Mutating a nanobody against a putative quinol monooxygenase

The target was a putative quinol monooxygenase from Acuticoccus, possibly a single domain of it.

Target sequence: MPKVAILPIFELRPGCRPDFVARVKRQRDDTLREEPGCLRFDVLEPDIASDRVVLYEVYETQDDLDRHRETAHYASFREDTDPLVQSVDRSVFTVLD

Starting nanobody, numbered sequentially along the chain: QVQLVESGGGLVQAGGSLRLSCAASRRNISKYDMAWFRQAPGKEREFVAKISSDGGSTTYGDSVKGRFTISRDKGKNTVYLQMDSLKPEDTAVYYCAAVPFNKTITGADFFDYWGQGTQVTVSS

Modelled complex:
Amino acid sequence: MPKVAILPIFELRPGCRPDFVARVKRQRDDTLREEPGCLRFDVLEPDIASDRVVLYEVYETQDDLDRHRETAHYASFREDTDPLVQSVDRSVFTVLD
Amino acid sequence: QVQLVESGGGLVQAGGSLRLSCAASRRNISKYDMAWFRQAPGKEREFVAKISSDGGSTTYGDSVKGRFTISRDKGKNTVYLQMDSLKPEDTAVYYCAAVPFNKTITGADFFDYWGQGTQVTVSS
Repeated sequence: MPKVAILPIFELRPGCRPDFVARVKRQRDDTLREEPGCLRFDVLEPDIASDRVVLYEVYETQDDLDRHRETAHYASFREDTDPLVQSVDRSVFTVLD
Repeated sequence: QVQLVESGGGLVQAGGSLRLSCAASRRNISKYDMAWFRQAPGKEREFVAKISSDGGSTTYGDSVKGRFTISRDKGKNTVYLQMDSLKPEDTAVYYCAAVPFNKTITGADFFDYWGQGTQVTVSS
């Protein structure tokens, strides 16, 4: 089964970037610690000043991504961060060999 | 992956009714908030209705309040949209969407899973 990746691109509400970054770093740590199916989780910032944050996540299977989205720690992350987000671009990708 | 498949779209006269179905597979949607969105040509995707995972809370877009009803069948892994008193401006592709968890969020960007859509055309 090919690995799956997601690359959420968050446009944050003005002034919310520091709180969002602090919270998503905890989500990264929880995910990597608790989910063997999460192979990579990077929190990325643009080279220029902006309210944009990008995540790069890789999961062993689609089922691992689905289980990630059903975890209590993911639910807590969404509850804390959805109000900080203006918009988000979400897509699922297959990792090619 | 949660797979969502919409059905029940078609051509209907203004004032008529349609019932859309969204069948989910590969995962049980009992933990998911479910929603309908629609997109008319040249327009952005518009929120239509949302029902909470336990069925206890529903939210409707202003343009459909009083005419559309969202419901879910706990035994069939399915969500419905009953559309009554249809108008030509209801013409759109209707999409089913899911998120495993939710608050009051109704923006399309916050939903994790999407169906392919079903066309509804309302003629005058």

Every structure here was computed rather than measured, so read each effect on binding as a prediction.

1. The D112S mutation, in the binder's CDR3, was predicted to severely compromise affinity for the target. D112 had rested against the target's R69 and formed salt bridges with R78 and R90, whereas the serine variant could not be placed reliably. A small, neutral side chain probably offered this basic patch too little.

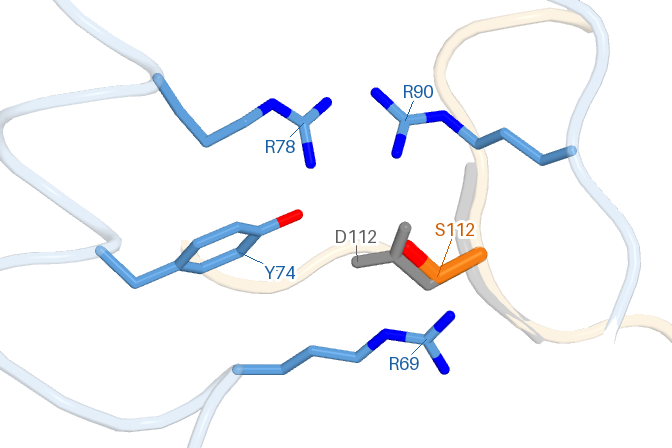
D112S overlaid on the template's pose near R69, Y74, R78 and R90, with the old side chain gray, the new one orange and target residues blue. In every panel, a dashed line is a polar contact in that particular model; the text goes by what most predictions agree on, which may be fewer bonds.

2. Following I105N, also in CDR3, the binder was predicted to bind about as strongly as before. Isoleucine had leaned on the target's D82, which asparagine only grazed. Binder F110 also lost touch with target V88, and binder D112 lost its salt bridge to R90. These contacts seemed dispensable, but with no gain, the template stayed.

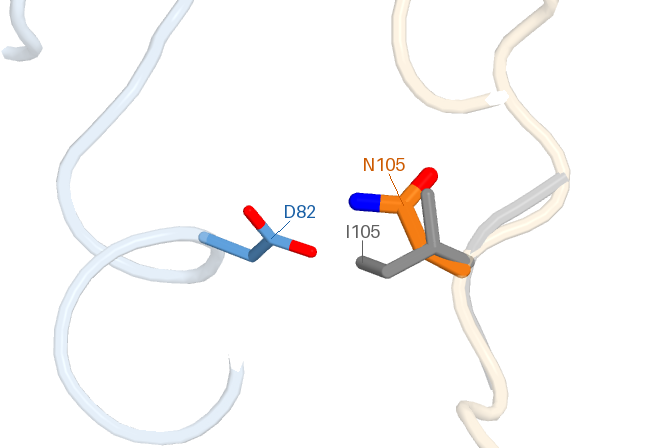
I105N beside target D82.

3. Scoring K31R, in CDR1, suggested essentially unchanged binding. Lysine had no lasting contact with the target, and arginine merely brushed its E70. Opposite charges can attract, but so glancing an encounter apparently added little, and K31 was retained.

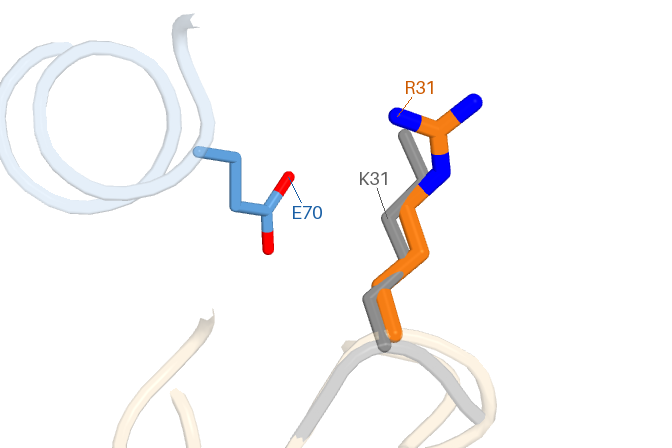
K31R near target E70.

4. The modelled grip of the Y32S variant tightened. This CDR1 tyrosine had lain against the target's E70 and hydrogen-bonded to it, while serine made no stable contact. In the binder's CDR3, however, P100 now reached E70 and F101 reached target Y74, although K103 came near the like-charged target R78. Removing the bulky ring may have let CDR3 settle against the helical surface, a reminder to look beyond the mutated residue. This variant became the template.

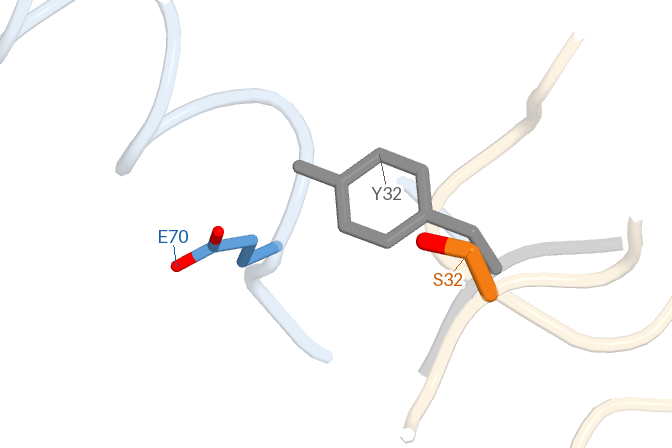
Y32S near target E70.

5. Predicted affinity after D112E stood far below that of the template. In CDR3, aspartate had touched the target's R69 and paired with R78, but the glutamate variant had no dependable binding pose. Glutamate keeps the charge and adds one methylene, which this template perhaps could not accommodate. The contacts alone did not explain the drop.

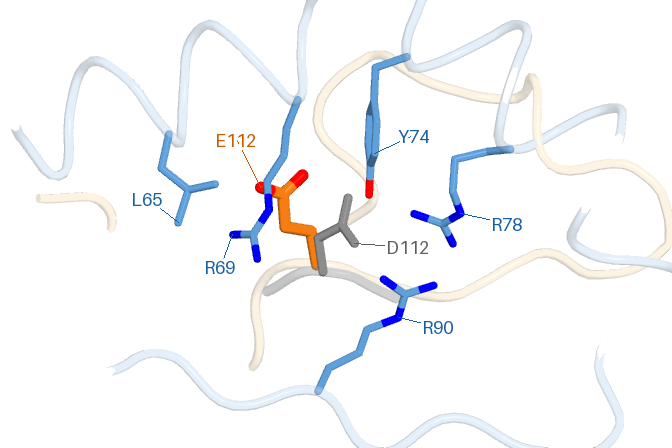
D112E overlaid on the template's pose among target L65, R69, Y74, R78 and R90.

6. Seemingly, the K103L variant's computed affinity was far higher than the template's. This CDR3 lysine had formed a salt bridge with the target's D82, but at the price of sitting close to the positive R78. Leucine only skimmed both. Relief of charge repulsion plausibly outweighed the lost salt bridge, and the template now carried Y32S and K103L.

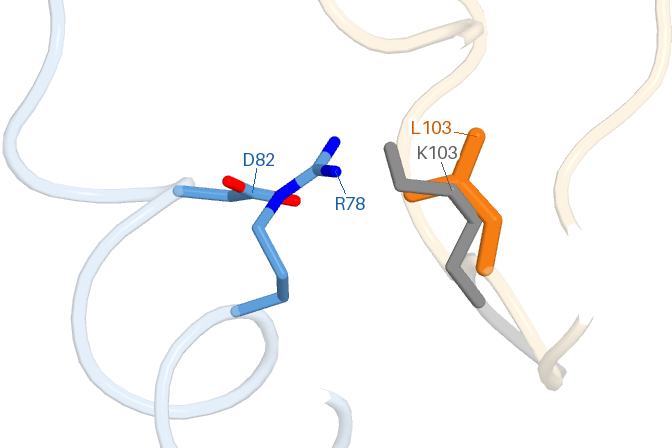
K103L near target R78 and D82.

7. The I105D mutation was predicted to compromise affinity heavily. In this template, the CDR3 isoleucine lay against the target's D82 and P83, and with aspartate the complex could not be modelled convincingly. Since the similarly sized but neutral asparagine had been tolerated earlier, the likely problem was a negative charge beside D82.

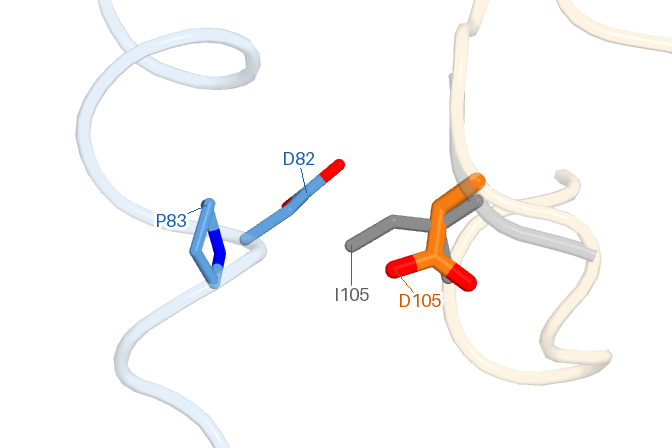
I105D overlaid on the template's pose beside target D82 and P83.

8. Following D112F, the binder was expected to bind about as strongly as the template. Position 112 gave up its salt bridge to the target's R78, but the ring stayed against R69 and reached Y74 and R90. Elsewhere in the binder, framework Q1 gained a hydrogen bond to target Q62, while Y113 lost its close packing with D66 and R69. Aromatic rings can lie favorably against arginines, so added surface may have made up for charge, as serine could not. The mutation was not kept.

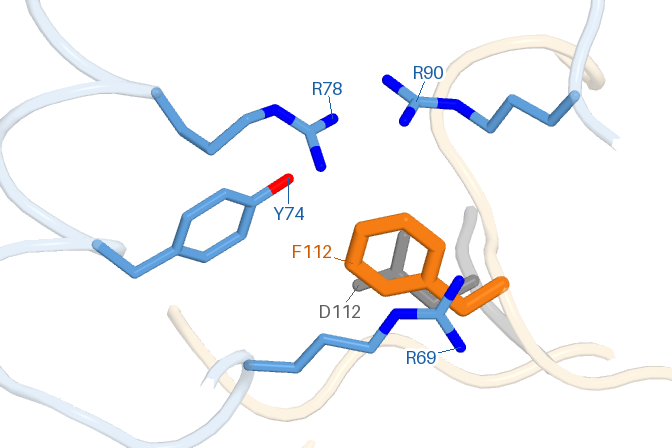
D112F among target R69, Y74, R78 and R90.

9. Scoring D109T, in CDR3, suggested little change in binding. Both residues hydrogen-bonded to the backbone of the target's V88 and used their own backbone to bond with R90, while side-chain packing shifted from V88 to S87. Binder D112 regained its salt bridge to R90, and binder Y113 eased away from D66. Hydrogen bonding along this target strand appeared to matter more than charge. The template kept D109.

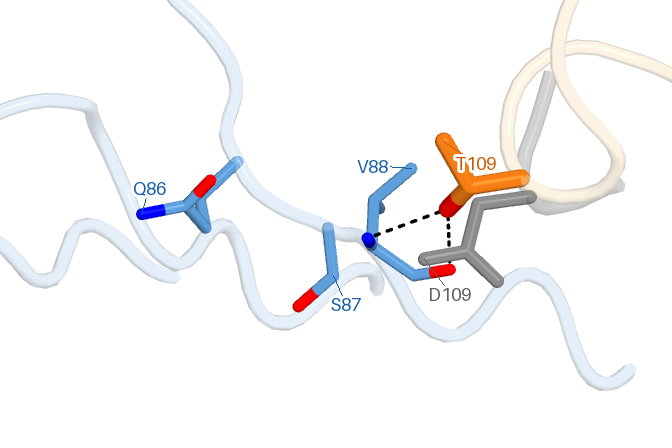
D109T alongside target Q86, S87 and V88.

10. The modelled grip of the D112E variant, now built on the template with Y32S and K103L, tightened. Aspartate had touched the target's R69 and paired only with R78. Glutamate formed salt bridges with R69, R78 and R90, nestled against R69 and R90, and hydrogen-bonded to Y74. Variant 5 differed from this one only in having K103, so the longer reach apparently paid off only once that lysine near R78 had been replaced. A mutation's effect can depend on its background. D112E joined the template.

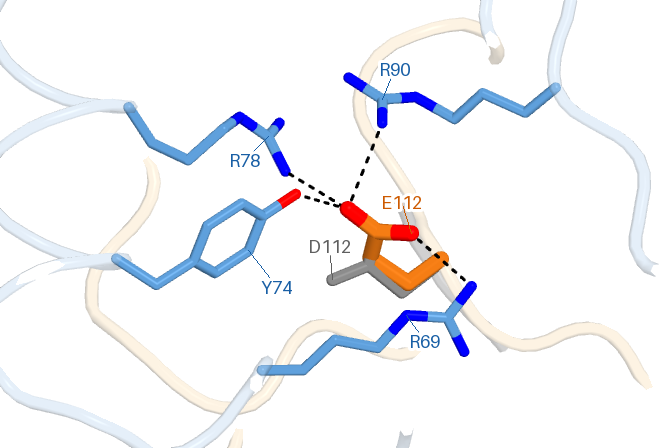
D112E among target R69, Y74, R78 and R90.

11. Predicted affinity after Y113S, at the end of CDR3, fell far below the template's. Tyrosine had both pressed against and hydrogen-bonded to the target's D66 and R69, and the serine variant found no trustworthy pose. Serine keeps a hydroxyl, but presumably lacked the ring needed to hold it out and cover this part of the helix.

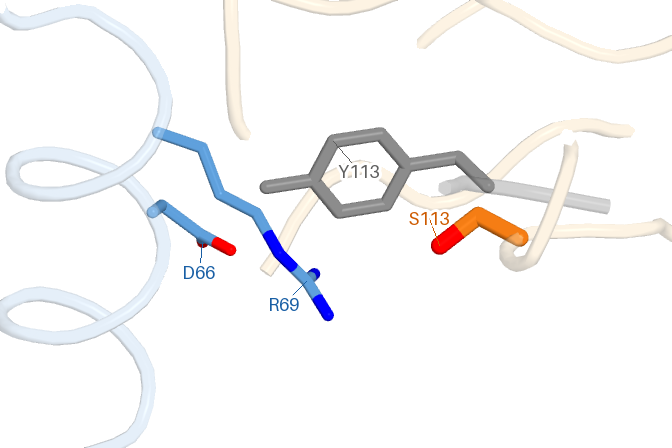
Y113S overlaid on the template's pose near target D66 and R69.

12. The E112S variant's computed affinity appeared far lower than the template's. Glutamate's network with the target's R69, Y74, R78 and R90 gave way to an uncertain pose. As in variant 1, serine supplied neither negative charge nor broad contact, and this position seemed to need at least one of them.

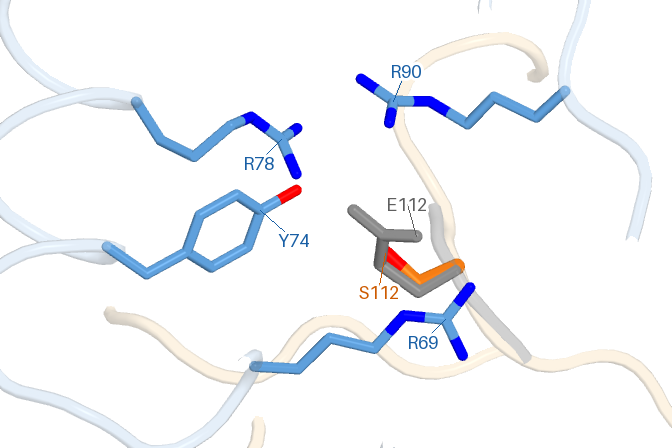
E112S overlaid on the template's pose among target R69, Y74, R78 and R90.

13. The R27Q mutation, in CDR1, was predicted to cost a great deal of affinity. Arginine had formed a salt bridge with the target's E70, and the glutamine variant could not be positioned with confidence. Glutamine is polar but shorter and uncharged, suggesting that this ion pair was an important anchor.

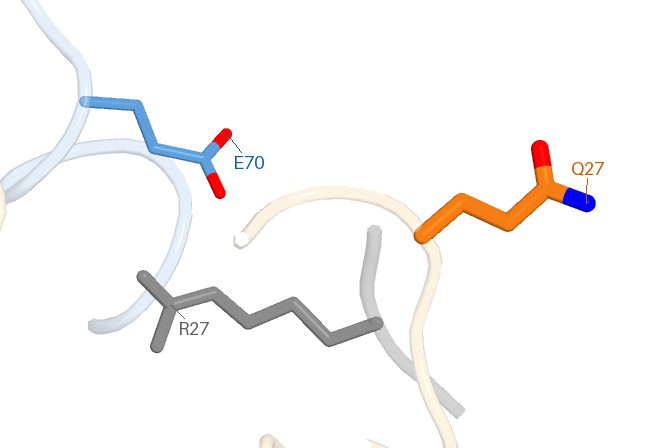
R27Q overlaid on the template's pose near target E70.

14. Following Y113R, the binder was predicted to bind much more weakly. Tyrosine's packing and hydrogen bonds with the target's D66 and R69 were replaced by no well-defined arrangement. Arginine could in principle pair with D66, but it would also face the positive R69. Together with Y113S, this suggested that neither a hydroxyl nor length alone could replace tyrosine.

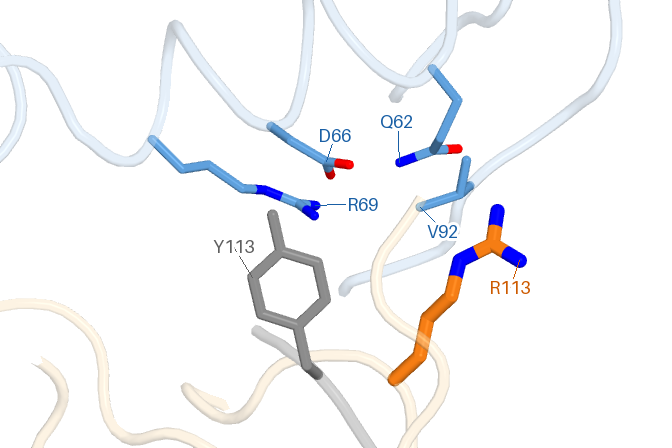
Y113R overlaid on the template's pose near target Q62, D66, R69 and V92.

15. Scoring K31S suggested poorer binding. Neither residue at this CDR1 position held a contact with the target, and the only gain was binder E112 settling against target Y74, so the contacts did not account for the decline. Because arginine had been tolerated, a positive charge here may help at a distance, perhaps by attracting E70.

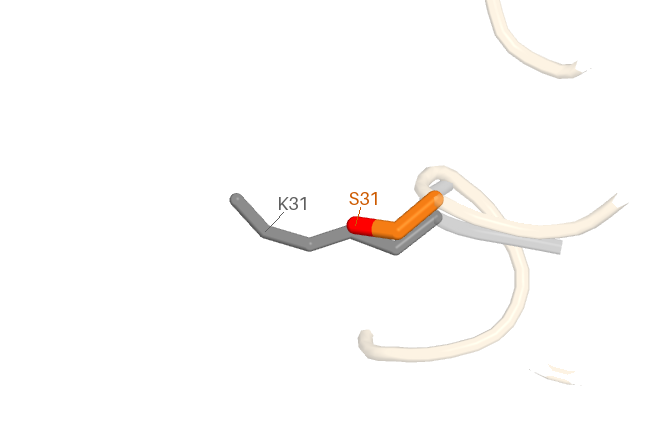
K31S, with no target residue close enough to be drawn.

16. The modelled grip of the N102D variant neither tightened nor loosened appreciably. Although position 102 lies in CDR3, neither asparagine nor aspartate consistently touched the target. Unlike at position 105, the added charge probably had no close partner to attract or repel. The template was unchanged.

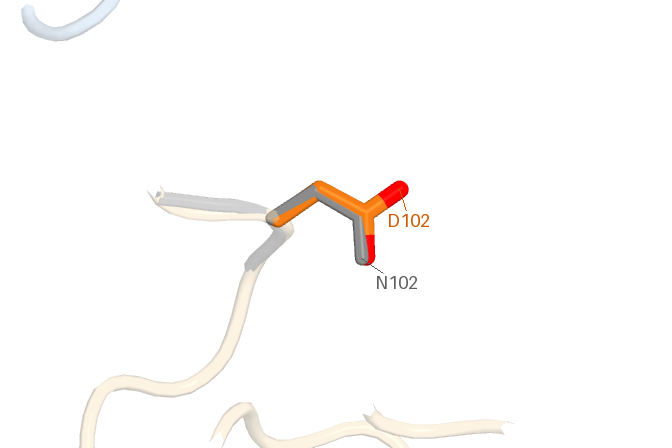
N102D, with no target residue close enough to be drawn.

17. Predicted affinity after F110V stood well below the template's, by a large margin. This CDR3 phenylalanine had rested on the target's D82 and V85 while its backbone hydrogen-bonded to R78, and the valine variant's pose was doubtful. Valine is also hydrophobic, but was probably too small to span the surface between the target's helix and the following loop.

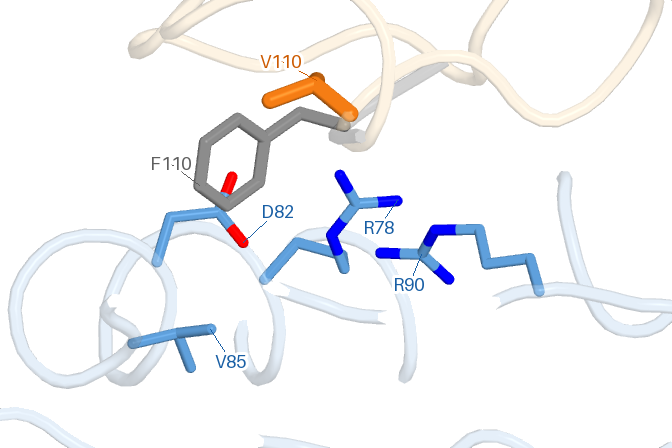
F110V near target R78, D82, V85 and R90.

18. Seemingly, the F110K variant's computed affinity was far lower than the template's. Phenylalanine's contacts with the target's R78, D82 and V85 again gave way to an unreliable pose. Lysine is long and might have paired with D82, but it lacks a flat nonpolar face and would bring positive charge near R78. Both substitutions pointed to a need for nonpolar bulk.

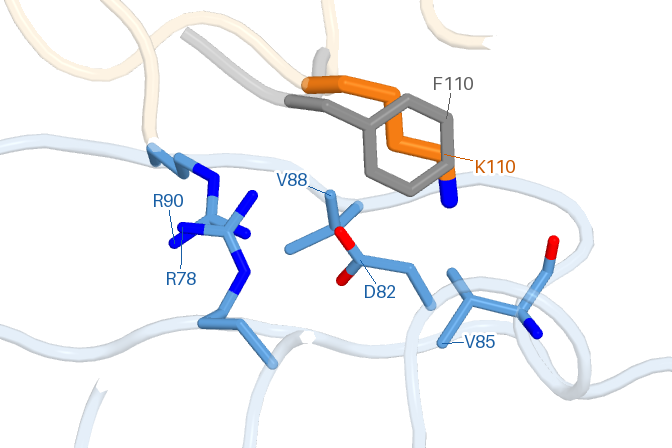
F110K overlaid on the template's pose near target R78, D82, V85, V88 and R90.

The best design overall was variant 10, carrying Y32S, K103L and D112E. Its interface was modelled confidently, and it was predicted to bind far better than the starting nanobody.

Final sequence: QVQLVESGGGLVQAGGSLRLSCAASRRNISKSDMAWFRQAPGKEREFVAKISSDGGSTTYGDSVKGRFTISRDKGKNTVYLQMDSLKPEDTAVYYCAAVPFNLTITGADFFEYWGQGTQVTVSS

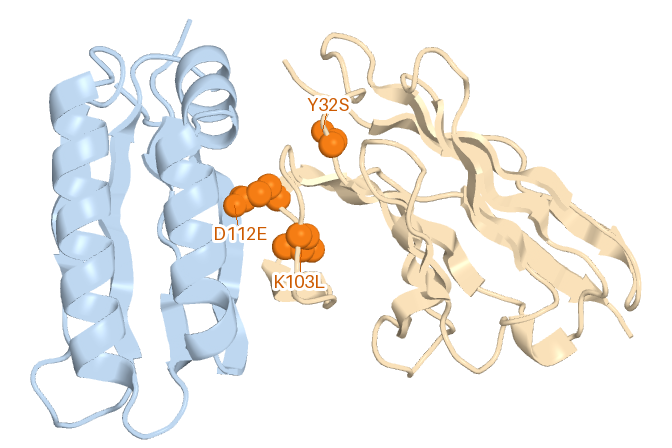
The final complex, with the target pale blue, the binder pale orange and the side chains that differ from the start as orange spheres.

Against this target, the predictions favored an interface carried mainly by CDR3. They favored glutamate at binder position 112, reaching into the target's R69, R78 and R90, provided position 103 held the neutral leucine rather than lysine. Binder F110 over target D82 and V85, and binder Y113 against target D66 and R69, were best left aromatic. Binder P100 and F101 covered the helical surface, though neither was varied. Position 109 accepted aspartate or threonine, both hydrogen-bonding to the target's strand. In CDR1, the predictions favored R27 paired with target E70, a basic residue at 31 and a small serine at 32.

The changes to avoid, according to these predictions, were negative charge at binder position 105 beside target D82, positive charge at 103 beside target R78, serine at 112, loss of the charge at 27 or 31, and removal of the ring at 110 or 113.